Single substitutions in a minibinder against a bacterial dTTP/UTP pyrophosphatase

The target is a bacterial dTTP/UTP pyrophosphatase: MGAFHTLSALVLASNSPRRRDLLGSLGLALEICPSNAPEPPPLPGEAPKDYAKRMALLKTLDVAVLYPDCAVLGADTIVVLPAEGSAPAQVLGKPVDEADALRMLTLLSGRAHQVITGCCLALPGQAERVCFAEVTEVVMRASSREELCAYIATGEPADKAGAYAIQGLGGFLVERINGSYTNVVGLPVAECAQHLLDRGLIAAR

The starting design is an 83-residue minibinder: MITKEELERELKERFDYLAEAAERGEDVSEEMKEFAERLMELYEEADEGKQPVVLEFIYALIELLYDEGLYKEARELMDFLRQ

Structure prediction before any mutation:
């Protein structure tokens, strides 16, 4: 039983089970329409926050044309390892295999990184849209190679940006966060709820 | 021949003209379609230094096309980016 009810039809432009569950926890009536938007690489010099918002926008627009009378919410989550010494900042996607997962988790182990989710909400009737982003700092516990290999063997990292999930078996990897927990899971629910409330798309029960 | 800065200035002038005309309620849909075709040509022709400039305007034009209800045209630009 969620705390809100839906006043306008809402579509989630994502196939992510985590995002579906996070929004569903609010009690919303939700339609799922996965986006087929392109995912080009960041522009040179583009801030990761702006890139995440741009990807969320493309995903939202791709679906919004199919649902003109609905509010449409799209999102894009990236893991950013900041620059260190001569190494440039890196956006970490999903690992391509277990060796890549080990590489990513080794890079993140014992260090801070950012989880950034860009969001775009298109309003019914194509009246306007709002794009926003949440940046959350995540500090990883220093984990041994043996621990990382054991985690990878569970299969959980395979479909996760940065090769980990805070909400699942990978919780032991995360020492602390500064920001939104739900953002690290996949969607900044507090900020999303506020935008939905402000625009009269949902209301408290 | 044309510098990155000159390209950016020319694309910005054309984009701003179209956006302002649309905001005033003028029907510039054909001009937007022509600009979309031009941006796709420029992207294919551009070197690595100029491609990001063109791509930025492709993104901006997708938004403008969507706002003006030109969904087919916006999707065509999105499909171009998938290639």
């Amino acid at each position: 039983m969620g705390a809100f009810h839906t006043l306008s039809a809402l579509v989630l432009a994502s196939n992510s089970p985590r995002r579906r569950d996070l929004l569903g926890s609010l009690g919303l009536a939700l339609e799922i329409c996965p986006s087929n938007a392109p995912e080009p690489p960041p522009l040179p010099g583009e801030a990761p926050k702006d890139y995440a918002k741009r990807m969320a926008l493309l995903k939202t627009l791709d679906v919004a044309v199919l649902y003109p009378d609905c509010a449409v919410l799209g999102a894009d989550t990236i893991v950013v390892l900041p620059a260190e010494g001569s190494a440039p900042a890196q956006v970490l996607g999903k690992p391509v295999d277990e060796a890549d997962a080990l590489r990513m988790l080794t890079l993140l182990s014992g260090r801070a990184h950012q989880v950034i989710t860009g969001c775009c909400l298109a309003l019914p009737g194509q009246a306007e849209r709002v794009c926003f982003a949440e940046v959350t700092e995540v500090v990883m516990r220093a984990s041994s190679r043996e621990e990382l290999c054991a985690y990878i063997a569970t299969g959980e990292p395979a479909d996760k940006a940065g090769a980990y999930a805070i909400q699942g078996l990978g919780g032991f990897l995360v020492e602390r966060i500064n920001g939104s927990y739900t953002n690290v899971v996949g969607l900044p629910v507090a900020e999303c709820a506020q935008h939905l409330l402000d625009r009269g798309l949902i209301a408290a029960r | 021949m044309i510098t990155k800065e000159e390209l950016e200035r020319e694309l910005k002038e054309r984009f701003d003209y179209l956006a302002e005309a649309a905001e005033r309620g003028e029907d510039v849909s054909e001009e937007m379609k022509e600009f979309a075709e031009r941006l796709m040509e420029l992207y294919e022709e551009a070197d690595e230094g100029k491609q990001p400039v063109v791509l930025e305007f492709i993104y901006a034009l997708i938004e403008l096309l969507y706002d003006e209800g030109l969904y087919k045209e916006a999707r065509e630009l999105m499909d171009f980016l998938r290639q």

The site centers on a target helix bearing R54, L57, L58, L61, D62, A64 and V65. It also takes in a proline-rich loop running from N36 to P44, and a patch around Q126 and R129. The binder meets this surface with its third and fourth helices.

Every structure and binding outcome here is computed, and none is measured. Each trial makes one substitution in the template, meaning the best design so far.

What does R82L do? In helix 4 of the binder, R82 hydrogen-bonds to the backbone of target N36, rests against P38 and forms a salt bridge with D62.

Result: Predicted affinity decreases, and the starting design remains the template. Leucine still meets target P38 but can form neither the hydrogen bond nor the salt bridge, which probably accounts for the loss.

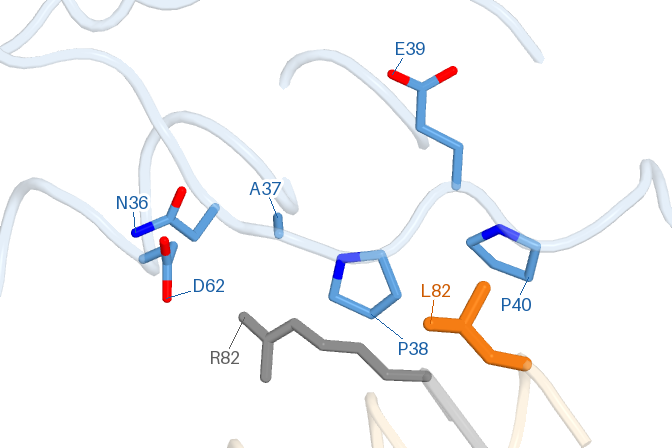
R82L, with the old side chain in gray, the new one in orange and target residues, including N36, P38 and D62, in blue. Dashes in these pictures mark polar contacts in a single prediction; some don't hold up in repeat predictions, and the text doesn't count them.

How does S29A fare? Binder S29 lies in helix 2 and makes no consistent contact with the target.

Result: Predicted affinity is essentially unchanged, so serine stays. Alanine does not engage the target either.

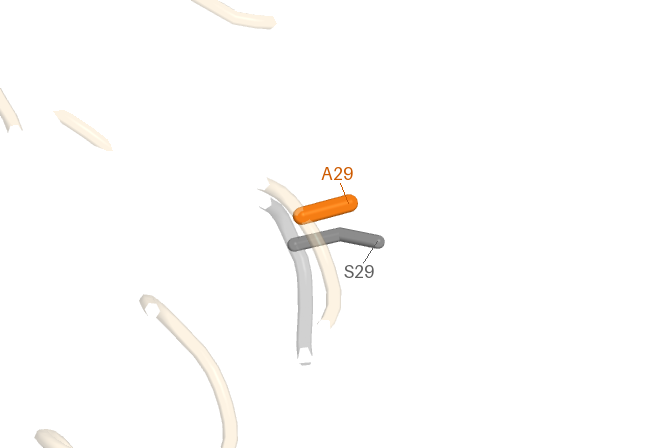
S29A, with no target residue near enough to be drawn.

What happens with L81A? Binder L81, near the end of helix 4, sits against P38 in the target loop.

Result: The variant is a far poorer predicted binder and is dropped. It has no reliably modelled placement on the target, so its contacts cannot be read. A proline ring offers a nonpolar surface, and alanine's single methyl group may be too short to cover it.

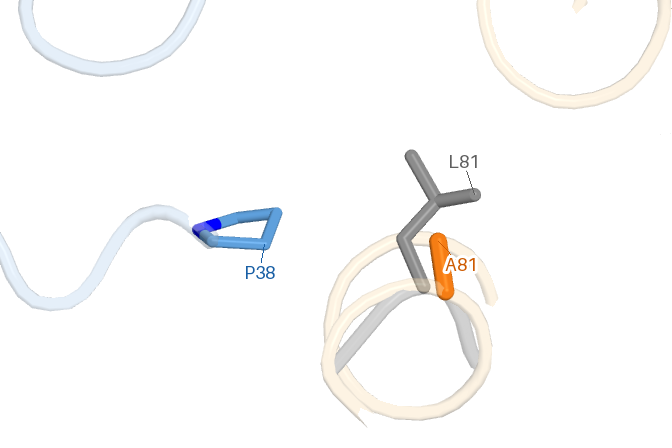
L81A beside target P38.

What is the effect of Y66E? From helix 3, binder Y66 lies across target L61, A64, V65 and Q126.

Result: Predicted affinity decreases sharply, and tyrosine is retained. The arrangement of this complex is also uncertain. The likely cause is that a broad aromatic ring suits this mostly hydrophobic patch, whereas glutamate covers less of it and brings a charge that is costly to bury.

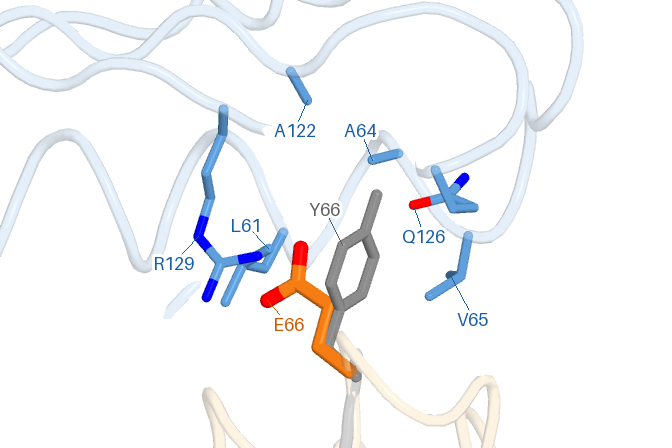
Y66E, with the variant superimposed on the template's pose, near target L61, A64, V65 and Q126.

What does E63D change? Binder E63, in helix 3, touches target L57 and R129 and forms a salt bridge with the arginine.

Result: This is a much poorer predicted binder, so glutamate stays. No dependable binding pose emerges. Aspartate keeps the charge but is one methylene shorter, which suggests that reach matters here, though its weaker tendency to form helices could also contribute.

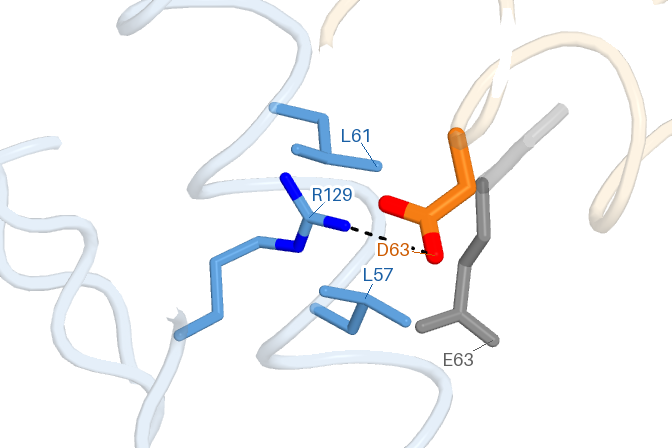
E63D with target L57, L61 and R129.

How does L81I compare with the template? The residue replaced is again the helix 4 leucine that rests on target P38.

Result: Predicted affinity decreases, though less than with alanine, and leucine is kept. Isoleucine only grazes P38. Elsewhere, binder L55 and Y59 lose contact with target L43, and binder M78 with P38. Isoleucine is as large as leucine but branches closer to the backbone, so the difference in shape may shift how the binder sits along the loop.

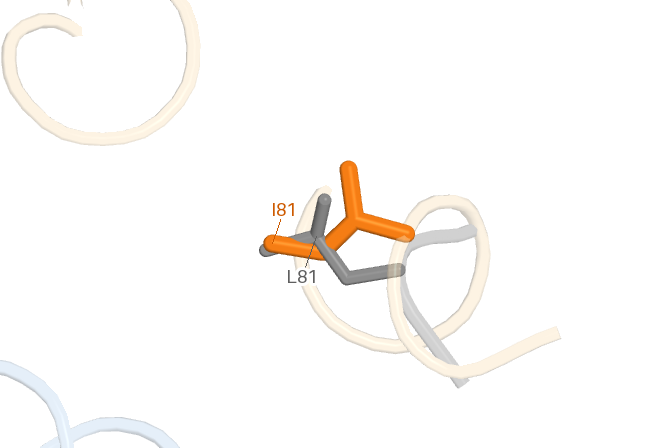
L81I, with the old binder superimposed on the new pose and no target residue close enough to show.

What comes of Y59L? Binder Y59, in helix 3, bridges two parts of the target, touching P40 and L43 in the loop and R54 and L58 in the helix.

Result: Predicted affinity increases greatly, and this variant becomes the template. L59 keeps the contacts with target L43, R54 and L58 and gives up P40, while binder L55 gains contacts with target P40 and P41. A plausible reading is that the smaller leucine fits this hydrophobic spot better and lets helix 3 settle against the loop.

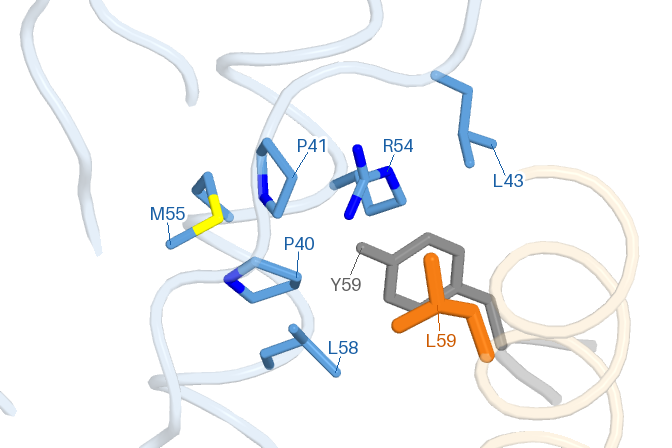
Y59L among target residues including P40, P41, L43, R54 and L58.

What does Y71H do to the new template? Binder Y71, early in helix 4, leans on target V65.

Result: Predicted affinity holds about level, and the substitution is not adopted. Histidine still touches V65, so a smaller ring seems adequate. A salt bridge that binder R75 makes with target D62 in this template disappears, with no evident net cost.

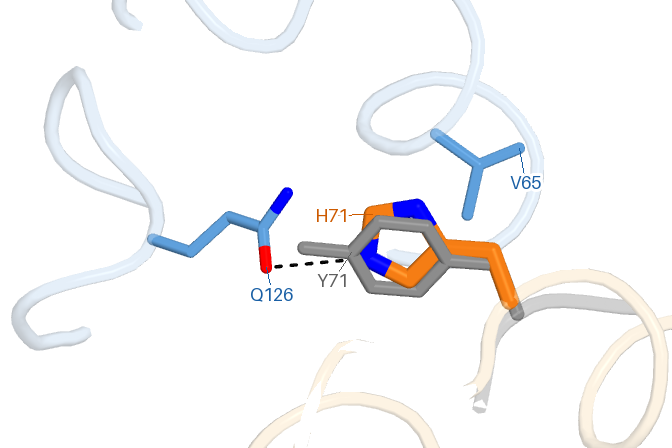
Y71H near target V65 and Q126.

How does A74V fare? Binder A74 sits in helix 4 without any steady contact with the target.

Result: The variant is a better predicted binder, and the template now carries Y59L/A74V. Valine reaches target V65, and binder E63 regains a contact with target L57 that was present at the start but absent in the previous template. The two extra methyl groups probably fill a gap beside V65 and extend the hydrophobic interface.

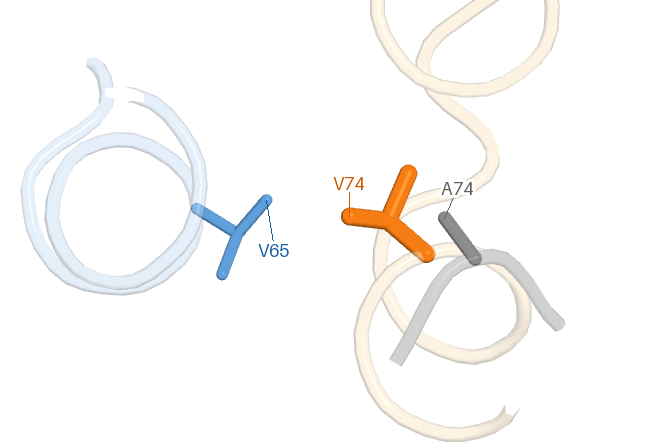
A74V beside target V65.

What happens with R75Q? Binder R75, the next residue along helix 4, also lies against target V65.

Result: There is little change in predicted affinity, and arginine stays. Glutamine preserves the V65 contact, which suggests that the positive charge is dispensable here.

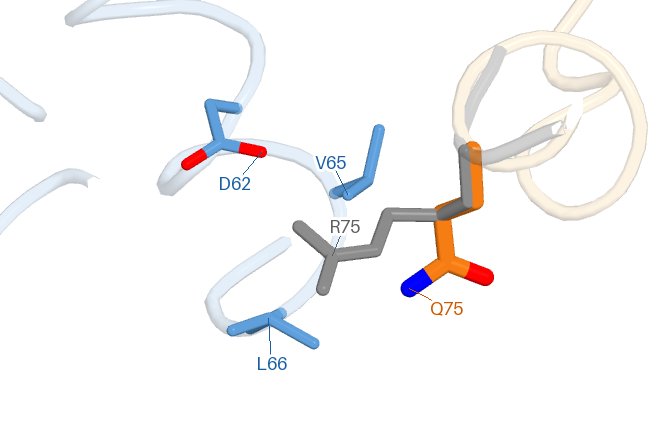
R75Q with target D62, V65 and L66.

What is the effect of K4A? Binder K4 belongs to helix 1 and has no regular partner on the target.

Result: The variant is neither a clearly better nor a clearly poorer predicted binder, and the template stands. Alanine likewise stays out of the interface.

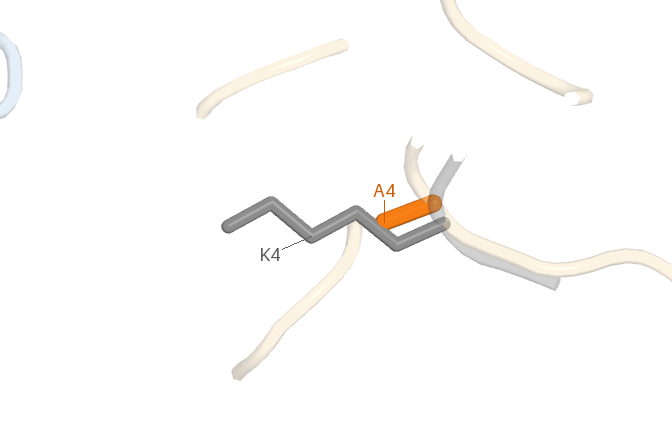
K4A, with no target residue within drawing range.

What does L61Q change? The binder's L61, distinct from the target residue of the same name, is in helix 3 but does not consistently touch the target.

Result: Predicted affinity stays about the same, and leucine remains. Glutamine picks up no contact, so even on a binding helix this position appears to contribute little to recognition.

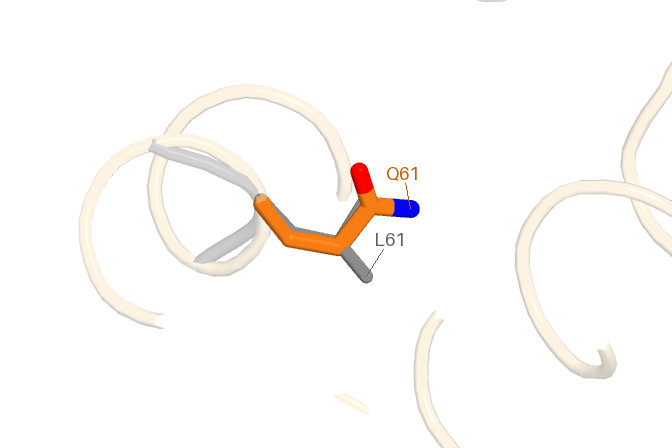
Binder substitution L61Q, with no target residue close enough to appear.

What comes of A36G? Binder A36 is a helix 2 residue outside the interface.

Result: The two designs are comparable predicted binders, so alanine is kept. Glycine makes no lasting target contact either. It often destabilizes helices, but no such penalty shows in this outcome.

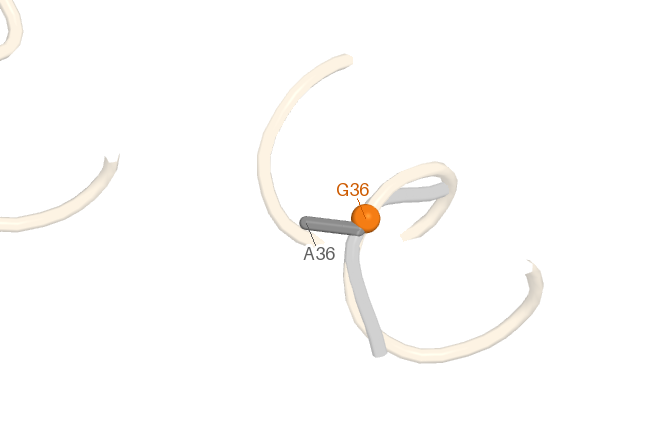
A36G, with no target residue near enough to show.

How does Q51R compare? Binder Q51 is in helix 3, next to P52, which touches target P44, but it has no stable target contact of its own.

Result: Predicted affinity hardly moves, and the template is unchanged. Despite its length and charge, arginine finds no steady partner on the target.

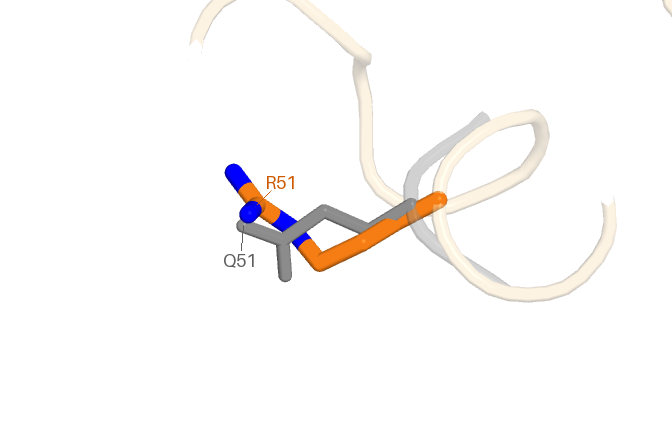
Q51R, with the target too distant to be drawn.

What does L81N do? In the current template, binder L81 still rests on target P38.

Result: Predicted affinity decreases steeply, and the variant is discarded. Asparagine makes only a glancing contact with P38. It branches at the same point as leucine, but its polar amide is presumably a poor match for the proline ring. Together with alanine and isoleucine, it suggests that this position depends on size, shape and hydrophobicity alike.

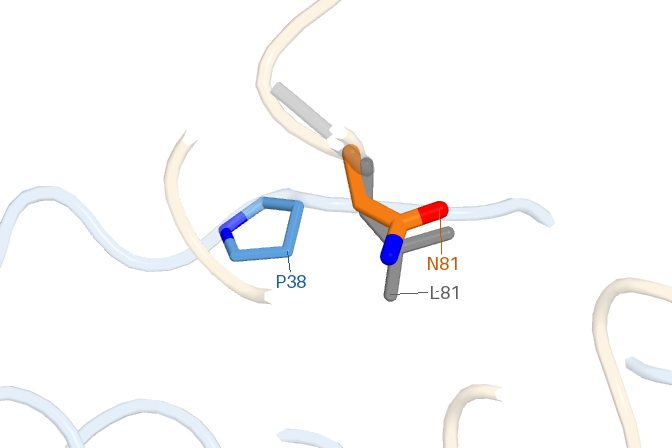
L81N beside target P38.

What happens with E56V? Binder E56, in helix 3, lies against target L43.

Result: The variant is about as good a predicted binder as the template and is not carried forward. Valine also touches L43. A nonpolar side chain might seem the better partner for leucine, and the contacts do not explain why it brings no gain.

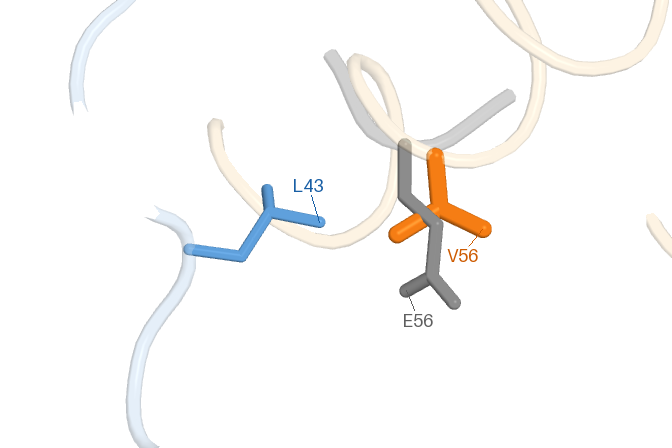
E56V beside target L43.

How does T3S fare? Binder T3 sits in a loop at the N-terminus and makes no persistent target contact.

Result: Predicted affinity is much the same, and threonine stays. Serine does not engage the target either, so the lost methyl group probably matters little.

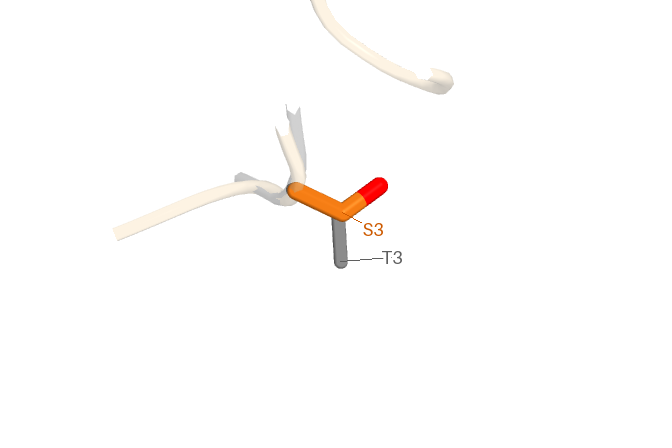
T3S, with no target residue close enough to include.

The best design overall carries Y59L/A74V and is a far better predicted binder than the starting design, with a confidently modelled interface. Its sequence is: MITKEELERELKERFDYLAEAAERGEDVSEEMKEFAERLMELYEEADEGKQPVVLEFILALIELLYDEGLYKEVRELMDFLRQ

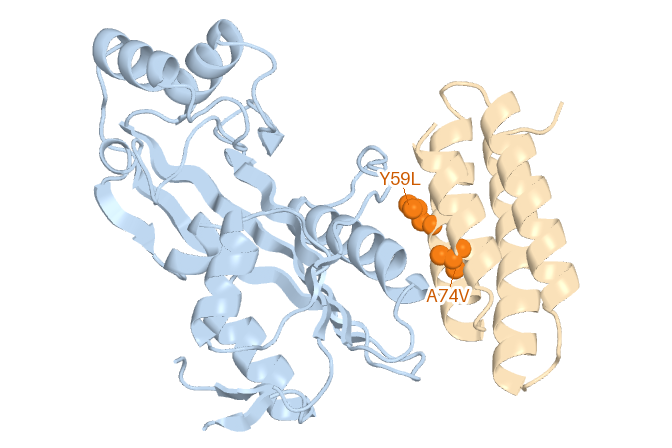
The whole final complex, with the target in pale blue, the binder in pale orange and the Y59L/A74V side chains as orange spheres.

For this target, the predictions favor a closely fitted hydrophobic face on helices 3 and 4. Leucine is preferred to tyrosine at binder position 59, between target L43, R54 and L58, and valine to alanine at 74, against target V65. The ring of binder Y66 covers target L61, A64 and V65, and leucine is the best residue tried at 81, against target P38. Binder P52, L55 and M78 add nonpolar contacts, although no trial tests them.

Among the charged positions, the predictions favor arginine at binder 82, where it meets the backbone of target N36 and the carboxylate of D62. They also favor glutamate over aspartate at 63, which touches target L57, while the untested binder D67 supplies the salt bridge to target R129 in the final design. Binder positions 56, 71 and 75 each tolerate the one alternative tried, and substitutions that remain out of contact with the target make little difference. The changes to avoid are shortening E63, replacing Y66 with an acid, trading R82 for a nonpolar residue, and putting a small, beta-branched or polar side chain at 81.